# Reviewing a minibinder for bacterial valyl-tRNA synthetase

The target is a bacterial valyl-tRNA synthetase, the enzyme that attaches valine to its tRNA; the sequence used may be a single domain.

Target sequence: MDITPLIPEDRQVIDSYGPGRFQIAGITYTGPVLVFPNAVLSWDVAESDDVFSALDPATLGAISAANPAIEVLLLGTGAKTEFVRPSLKASIKQSIGLTPDAMETGAACRTYNILLAEGRRVAAAMMPV

The starting design is a helical, 71-residue minibinder: SRYRRLRREYRELYRRLPPELRPFMRGLIKLLGEIIRYEEAGDEEKAEFYREQFERQLDYFLRAYRAYLRQ

Computed backbone of the complex, before any changes:
Amino acid sequence: MDITPLIPEDRQVIDSYGPGRFQIAGITYTGPVLVFPNAVLSWDVAESDDVFSALDPATLGAISAANPAIEVLLLGTGAKTEFVRPSLKASIKQSIGLTPDAMETGAACRTYNILLAEGRRVAAAMMPV
Amino acid sequence: SRYRRLRREYRELYRRLPPELRPFMRGLIKLLGEIIRYEEAGDEEKAEFYREQFERQLDYFLRAYRAYLRQ
């Protein structure tokens, strides 16, 4: 019987992830992504060993432009949690108004889904594993 | 150190957790490994970074656990 008297919003829930890819709301994406509650975009960054040492905060511009405004930014660093320098975090905050919470991509996927389910305005910028 | 004891305890807890919570615990165990690695290497800046990530991820795990209990 119908158990959803409230129609679910069309939210971008992360279903799974694997090498080079994500499945989000039933759609497969390859490469780095920006995930919003209502959209998924390609994240225009090169996959390299040192991407987080030279990350250009301008590639995160869509996050600052989001409406309604994003309140939590997760940064998925790939298969392992990568060290993100305090200076880079400060640069990102200066550019887009948010300090990212950096973690391995698997943790970012799980955390994003929790915060989404809580109704938080969360976005995730993620390198694939 | 206390992180080695905690890692051992979390590995035991992992086996008793429901499957949907195990990925969170696996992530915590990995972070404990990084803390231990950098403490032993004398790299306090990185050790502190991983301690901060551990505390944040522990909070997320507890949120997931509470949500699990309410179902």
């Amino acid at each position: 019987m119908d158990i959803t008297p409230l129609i679910p919003e069309d939210r971008q829930v992360i279903d799974s992830y694997g090498p080079g890819r994500f499945q989000i709301a039933g759609i497969t994406y390859t490469g780095p992504v920006l995930v919003f509650p209502n959209a998924v975009l390609s994240w225009d960054v090169a996959e390299s060993d040192d991407v987080f040492s030279a990350l250009d905060p301008a590639t995160l511009g869509a996050i600052s432009a989001a409406n309604p405004a994003i309140e939590v930014l997760l940064l998925g660093t790939g298969a392992k949690t990568e060290f993100v320098r305090p200076s880079l975090k400060a640069s990102i905050k200066q550019s887009i108004g948010l300090t990212p919470d950096a973690m391995e991509t698997g943790a970012a996927c799980r955390t994003y889904n929790i915060l989404l389910a809580e109704g938080r305005r969360v976005a995730a910028a993620m390198m694939p594993v | 150190s206390r992180y080695r004891r905690l890692r051992r305890e979390y590995r035991e807890l992992y086996r008793r957790l429901p499957p949907e919570l195990r990925p969170f615990m696996r992530g915590l165990i990995k972070l404990l490994g990084e803390i231990i690695r950098y403490e032993e290497a004398g790299d306090e800046e990185k050790a502190e970074f991983y301690r901060e990530q551990f505390e944040r991820q522990l909070d997320y795990f507890l949120r997931a656990y509470r949500a699990y209990l309410r179902q």

The target's site includes a loop bearing Thr81, Glu82 and Phe83, a strand from Asp101 to Met103, and a helix where hydrophobic Ile114 and Leu115 lie between charged Arg110 and Glu118. The binder faces it with helix 2 and helix 3.

Nothing here has been assayed: structures and binding effects alike are a model's predictions. Each candidate mutates the running best binder and is compared with it.

## Phe49 to Met and Tyr60 to Ala

On helix 3, Phe49 rests against target Thr81, Glu82 and Phe83, and Tyr60 against target Thr111 and Leu115. The candidate is a far poorer predicted binder, with no reliable placement. Losing both rings probably removes important packing, though their contributions cannot be separated.

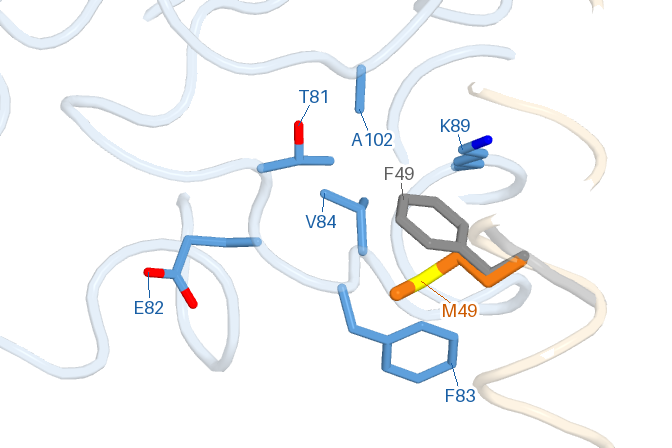
Phe49 to Met overlaid on the earlier pose, old side chain gray and new orange, with target residues including Thr81 and Phe83 blue. Only one of the repeated predictions is pictured each time, with dashes for its possible hydrogen bonds; the text follows the consensus of the predictions, so the two can differ.

## Gln57 to Val and Tyr60 to His

Gln57 grazes target Met103, Ala107 and Thr111, one turn from where Tyr60 meets the target helix. Changing both gives a far poorer predicted binder that cannot be confidently docked. The smaller, more polar histidine may cover target Leu115 badly, but valine could also be responsible.

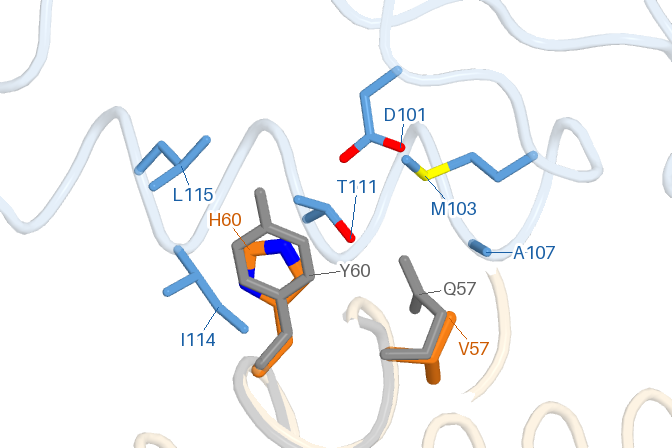
Gln57 to Val and Tyr60 to His overlaid on the earlier pose, near target Thr111 and Leu115.

## Lys46 to Arg

Lys46, on helix 3, lies against target Phe83. With arginine, the design is a better predicted binder and becomes the running best. Arg46 keeps that contact, while binder Tyr50 gains a hydrogen bond to the Phe83 backbone, suggesting a better fit against the loop.

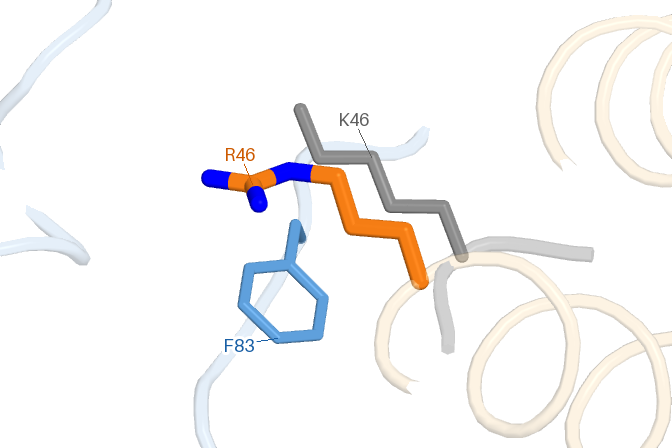
Lys46 to Arg beside target Phe83.

## Glu45 to Gln

Neighboring Glu45 also touches target Phe83. This candidate is a far poorer predicted binder, and its position is uncertain. Glutamine preserves size while removing charge, but the contacts do not explain the loss.

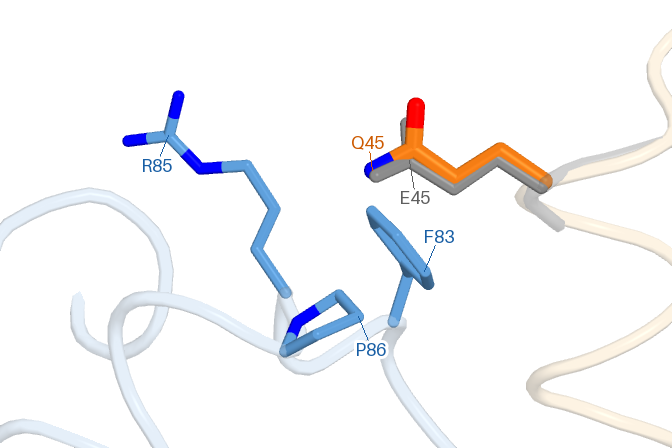
Glu45 to Gln overlaid on the earlier pose, near target Phe83, Arg85 and Pro86.

## Phe24 to Trp and Glu55 to Ala

Phe24, on helix 2, sits against target Arg110 and Ile114; Glu55, on helix 3, has no lasting target contact. The pair yields a far better predicted binder, and both mutations carry forward. Trp24 keeps the same partners, Ala55 stays out of contact, and binder Gln57 gains a hydrogen bond to target Thr111. The larger ring plausibly buries more surface, although neither mutation is tested alone.

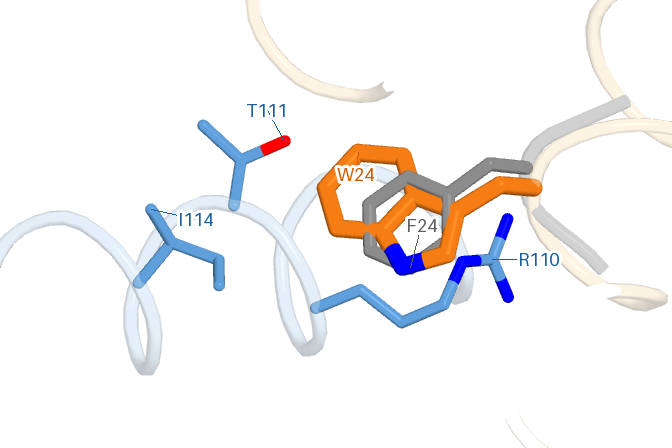
Phe24 to Trp beside target Arg110, Thr111 and Ile114.

## Glu45 to Asn and Phe49 to Trp

Both original residues touch target Phe83, with Phe49 also reaching Thr81, Glu82 and now Ala102. The result is a far poorer predicted binder without a dependable pose. Tryptophan might crowd the loop, but position 45 has already proved sensitive by itself.

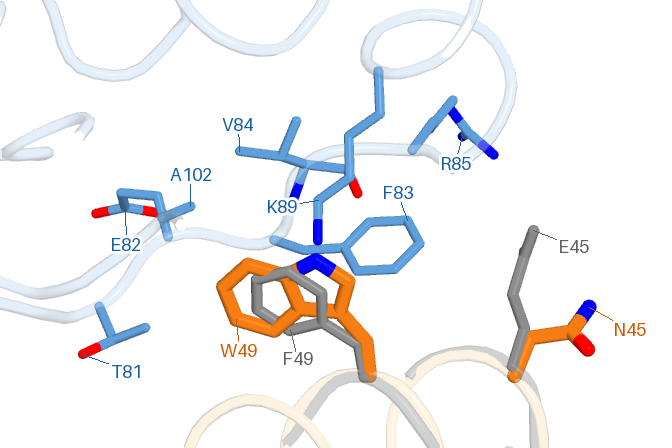
Glu45 to Asn and Phe49 to Trp overlaid on the earlier pose, near target Phe83 and Ala102.

## Tyr10 to Phe

Tyr10, on helix 1, makes no persistent target contact. The candidate is a comparable predicted binder and is not kept. Phe10 is equally uninvolved, which probably explains why losing the hydroxyl matters little.

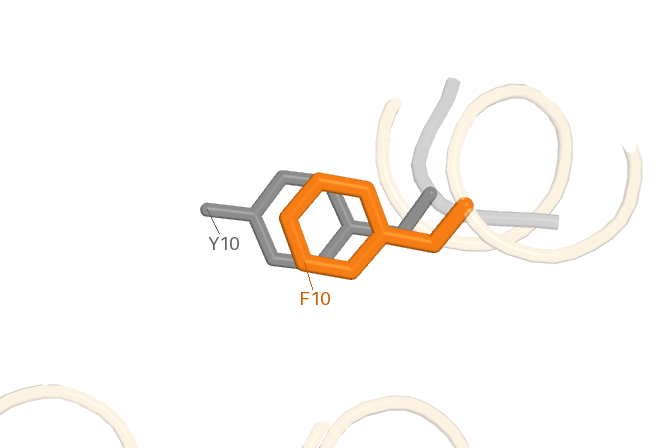
Tyr10 to Phe, with no target residue close enough to draw.

## Arg56 to Gln

Arg56, on helix 3, lies against target Asp101 and forms a salt bridge with it. Glutamine makes the design a poorer predicted binder. It still touches Asp101 and hydrogen-bonds to it, but a neutral partner apparently cannot replace the charge pairing.

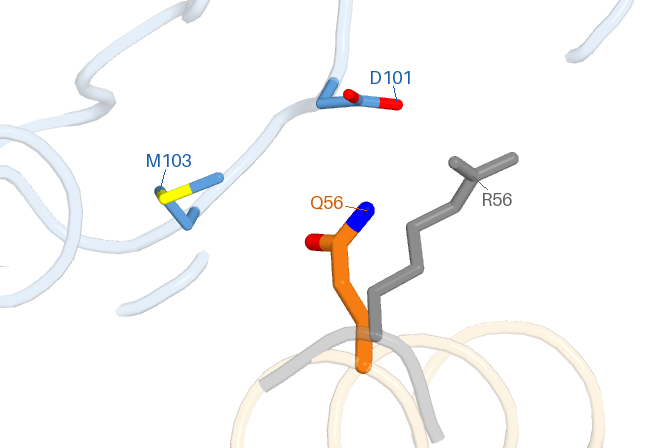
Arg56 to Gln beside target Asp101 and Met103.

## Tyr60 to Phe and Ala64 to Lys

Tyr60 covers target Thr111 and Leu115, while Ala64, a turn along, meets target Ile114. Together the mutations produce a poorer predicted binder. Phe60 retains its partners and adds Ile114, whereas Lys64 holds no steady contact. Either the missing hydroxyl or the long, charged lysine could account for the decline.

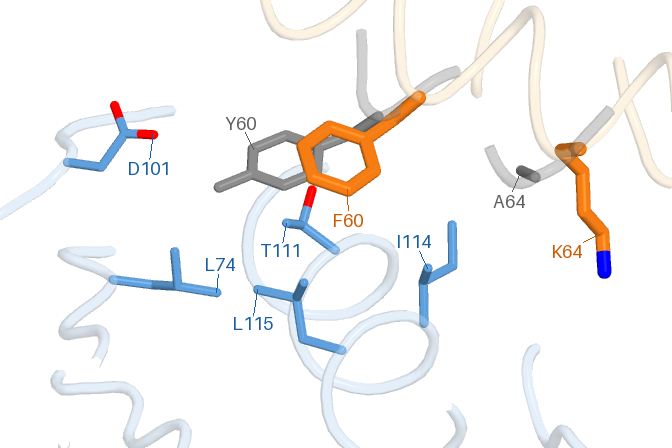
Tyr60 to Phe and Ala64 to Lys near target Thr111, Ile114 and Leu115.

## Tyr50 to Lys

Tyr50, on helix 3, presses against target Thr81 and hydrogen-bonds to its backbone. The lysine version is a far poorer predicted binder, with no trustworthy placement. A flexible, charged chain probably cannot reproduce the ring's packing and precisely held hydroxyl.

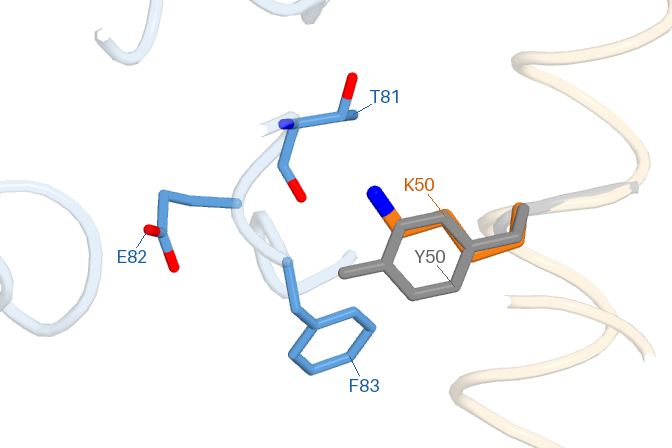
Tyr50 to Lys overlaid on the earlier pose, near target Thr81, Glu82 and Phe83.

## Arg63 to Lys

Arg63, on helix 3, forms a salt bridge with target Glu118, close to the like-charged target Arg120. The candidate is neither a better nor a poorer predicted binder, so arginine stays. Lys63 keeps the bridge and touches target Ile114, while binder Gln57 loses its hydrogen bond to Thr111. Either positive side chain seems adequate.

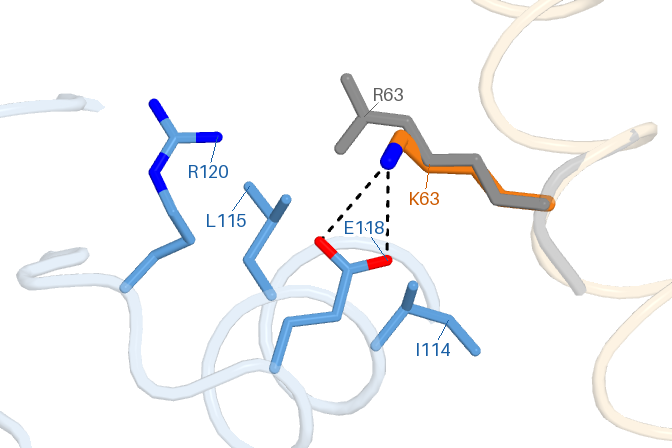
Arg63 to Lys near target Ile114, Glu118 and Arg120.

## Phe49 to Ala and Arg63 to Phe

Phe49 spans the target loop and Ala102, and Arg63 pairs with target Glu118. Replacing them leaves a far poorer predicted binder whose pose is unresolved. Lost packing, lost charge pairing or both may be the cause.

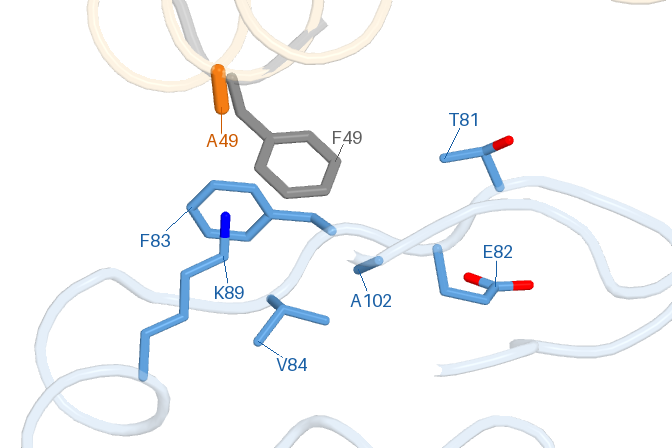
Phe49 to Ala overlaid on the earlier pose, near target Phe83 and Ala102.

## Gln53 to Val

Gln53, midway along helix 3, only brushes target Lys89, Asp101 and Ala102. Valine gives a better predicted binder, which becomes the running best. Val53 settles against target Thr81, suggesting that a compact hydrophobic group suits this space better than a loosely engaged amide.

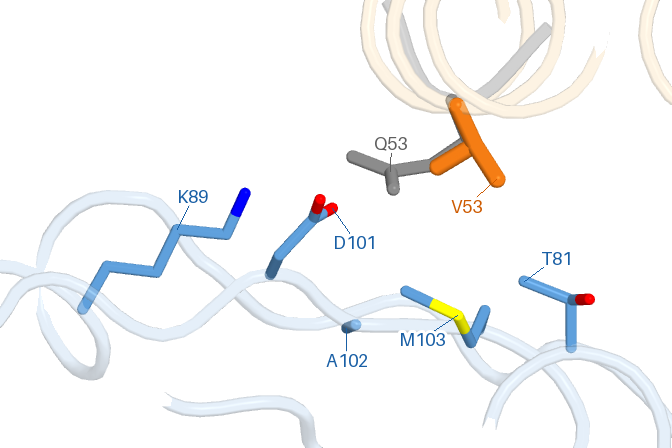
Gln53 to Val near target Thr81, Asp101 and Ala102.

## Tyr60 to Phe and Ala64 to Asp

Tyr60 still covers target Thr111 and Leu115, while Ala64 now only skims Ile114. This combination is a far poorer predicted binder and lacks a credible pose. The drop exceeds that of the earlier Phe60 candidate, so aspartate may be especially unwelcome near hydrophobic Ile114, though the running best has also changed.

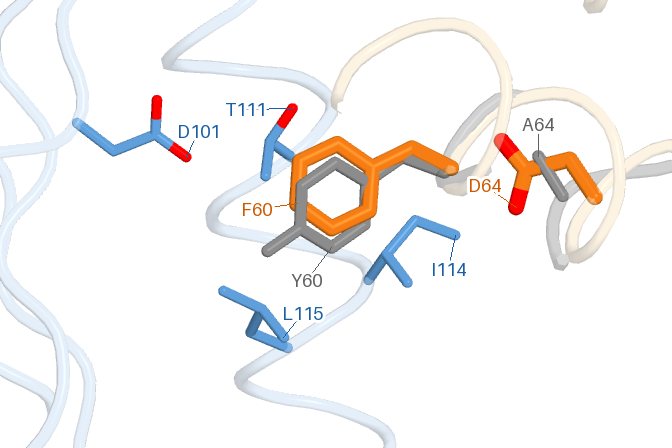
Tyr60 to Phe and Ala64 to Asp overlaid on the earlier pose, near target Ile114 and Leu115.

## Lys30 to Arg

Lys30, on helix 2, forms a salt bridge with target Glu104 and a hydrogen bond to the backbone of target Ala79. As a predicted binder the candidate is essentially unchanged, and lysine stays. Arg30 keeps only the bridge, and binder Gln71 picks up contact with target Met1. The preserved charge pair may be enough.

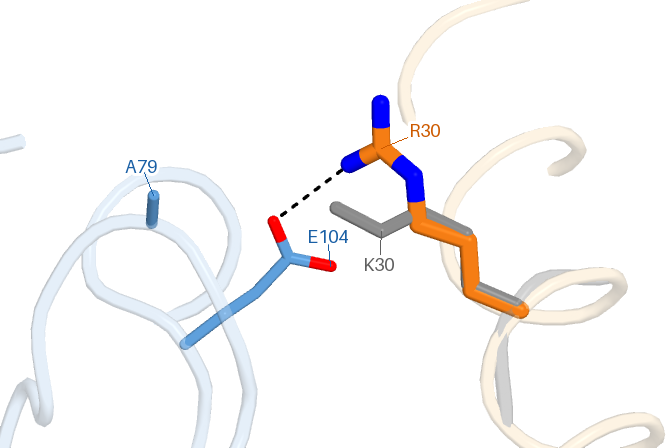
Lys30 to Arg beside target Ala79 and Glu104.

## Glu45 to Leu

Glu45 still leans on target Phe83. Leucine yields a similar predicted binder and is not adopted. It touches target Phe83 and Pro86, while binder Lys30 loses its bond to Ala79. Negative charge therefore appears dispensable here, perhaps when extra hydrophobic packing compensates.

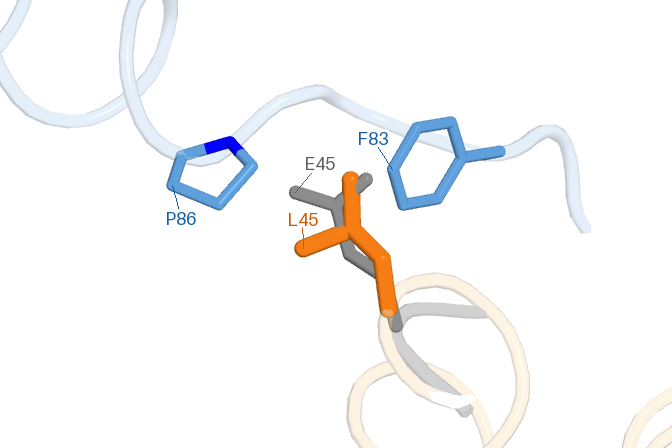
Glu45 to Leu beside target Phe83 and Pro86.

## Trp24 to Arg

Trp24 lies across target Arg110 and Ile114. With arginine there, the design is a far poorer predicted binder and cannot be placed reliably. The mutation likely sacrifices aromatic packing and adds repulsion from Arg110.

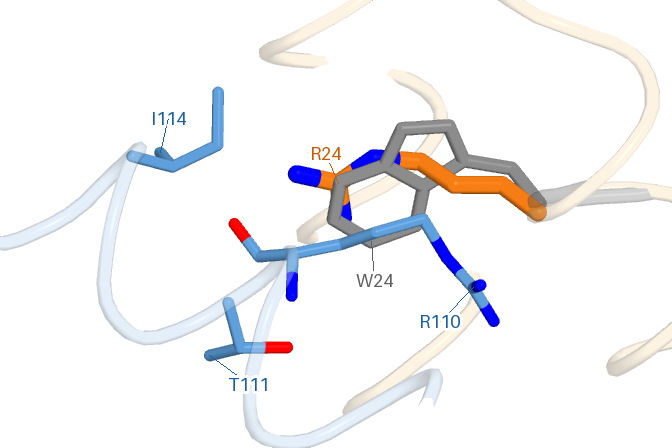
Trp24 to Arg overlaid on the earlier pose, near target Arg110 and Ile114.

## Trp24 to Glu

The same tryptophan, against target Arg110 and Ile114, now becomes acidic. A far poorer predicted binder results. Glu24 touches Arg110 and forms a salt bridge with it but loses Ile114, and binder Lys30 and Gln57 lose their hydrogen bonds to the target. Complementary charge seems no substitute for a broad ring.

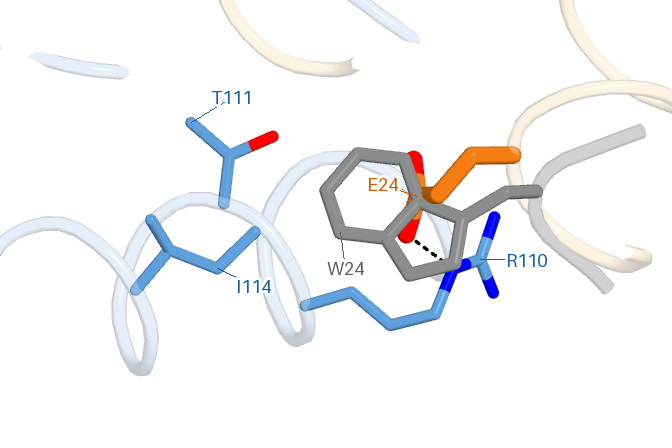
Trp24 to Glu beside target Arg110, Thr111 and Ile114.

## Phe49 to Leu

Phe49 now contacts target Thr81 through Val84, plus Ala102. The leucine candidate is a poorer predicted binder. Leu49 reaches only Phe83. Binder Tyr50 and Val53 gain packing against Phe83 as Glu45 and Arg46 lose it, and binder Leu31 leaves Thr81. Hydrophobicity alone appears insufficient without the ring's reach.

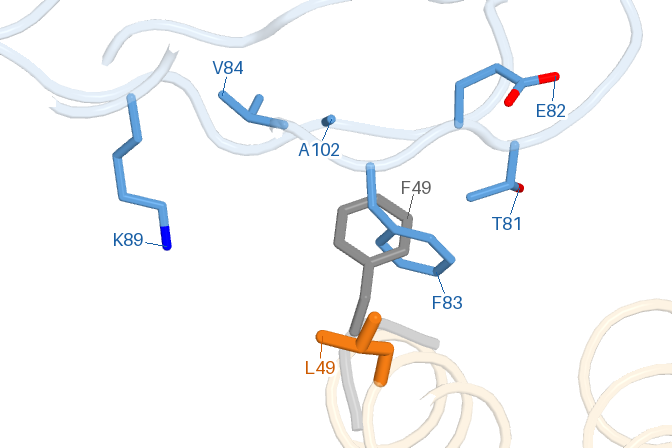
Phe49 to Leu near target Thr81, Phe83, Val84 and Ala102.

## The design with Trp24, Arg46, Val53 and Ala55

The overall best carries Phe24 to Trp, Lys46 to Arg, Gln53 to Val and Glu55 to Ala. It is a far better predicted binder than the start, with a confidently modelled interface.

Final sequence: SRYRRLRREYRELYRRLPPELRPWMRGLIKLLGEIIRYEEAGDEERAEFYREVFARQLDYFLRAYRAYLRQ

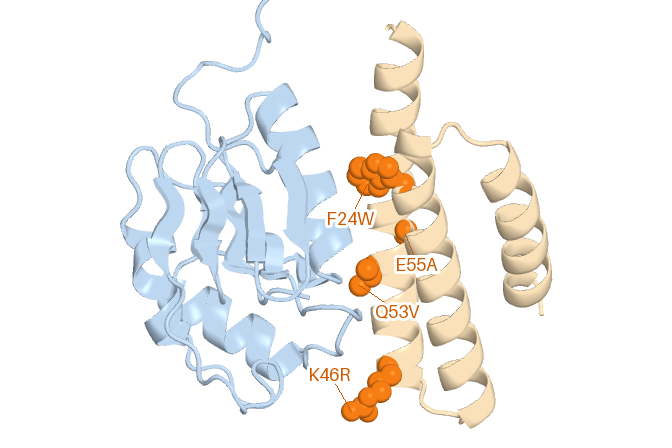
The final complex, target pale blue and binder pale orange, with side chains that differ from the start as orange spheres.

## What this target wants

At the target loop around Phe83, the predictions favor binder Phe49 for broad packing and Tyr50 for backbone hydrogen bonds, supported by Arg46 and compact Val53. Against the target helix, they favor a large aromatic at binder position 24. Tyr60 and a small Ala64 also look worth keeping, although neither is mutated alone.

The predictions also favor positive binder residues opposite the target's acids: Arg56 at Asp101, and lysine or arginine at positions 30 and 63, facing Glu104 and Glu118 respectively. Position 45 accepts glutamate or leucine, but glutamine fares badly.

The changes expected to weaken binding are putting a charged residue at 24 or lysine at 50, shrinking Phe49, and neutralizing Arg56. Charge at 64 is also suspect, and even a new salt bridge at 24 does not repay the loss of its ring.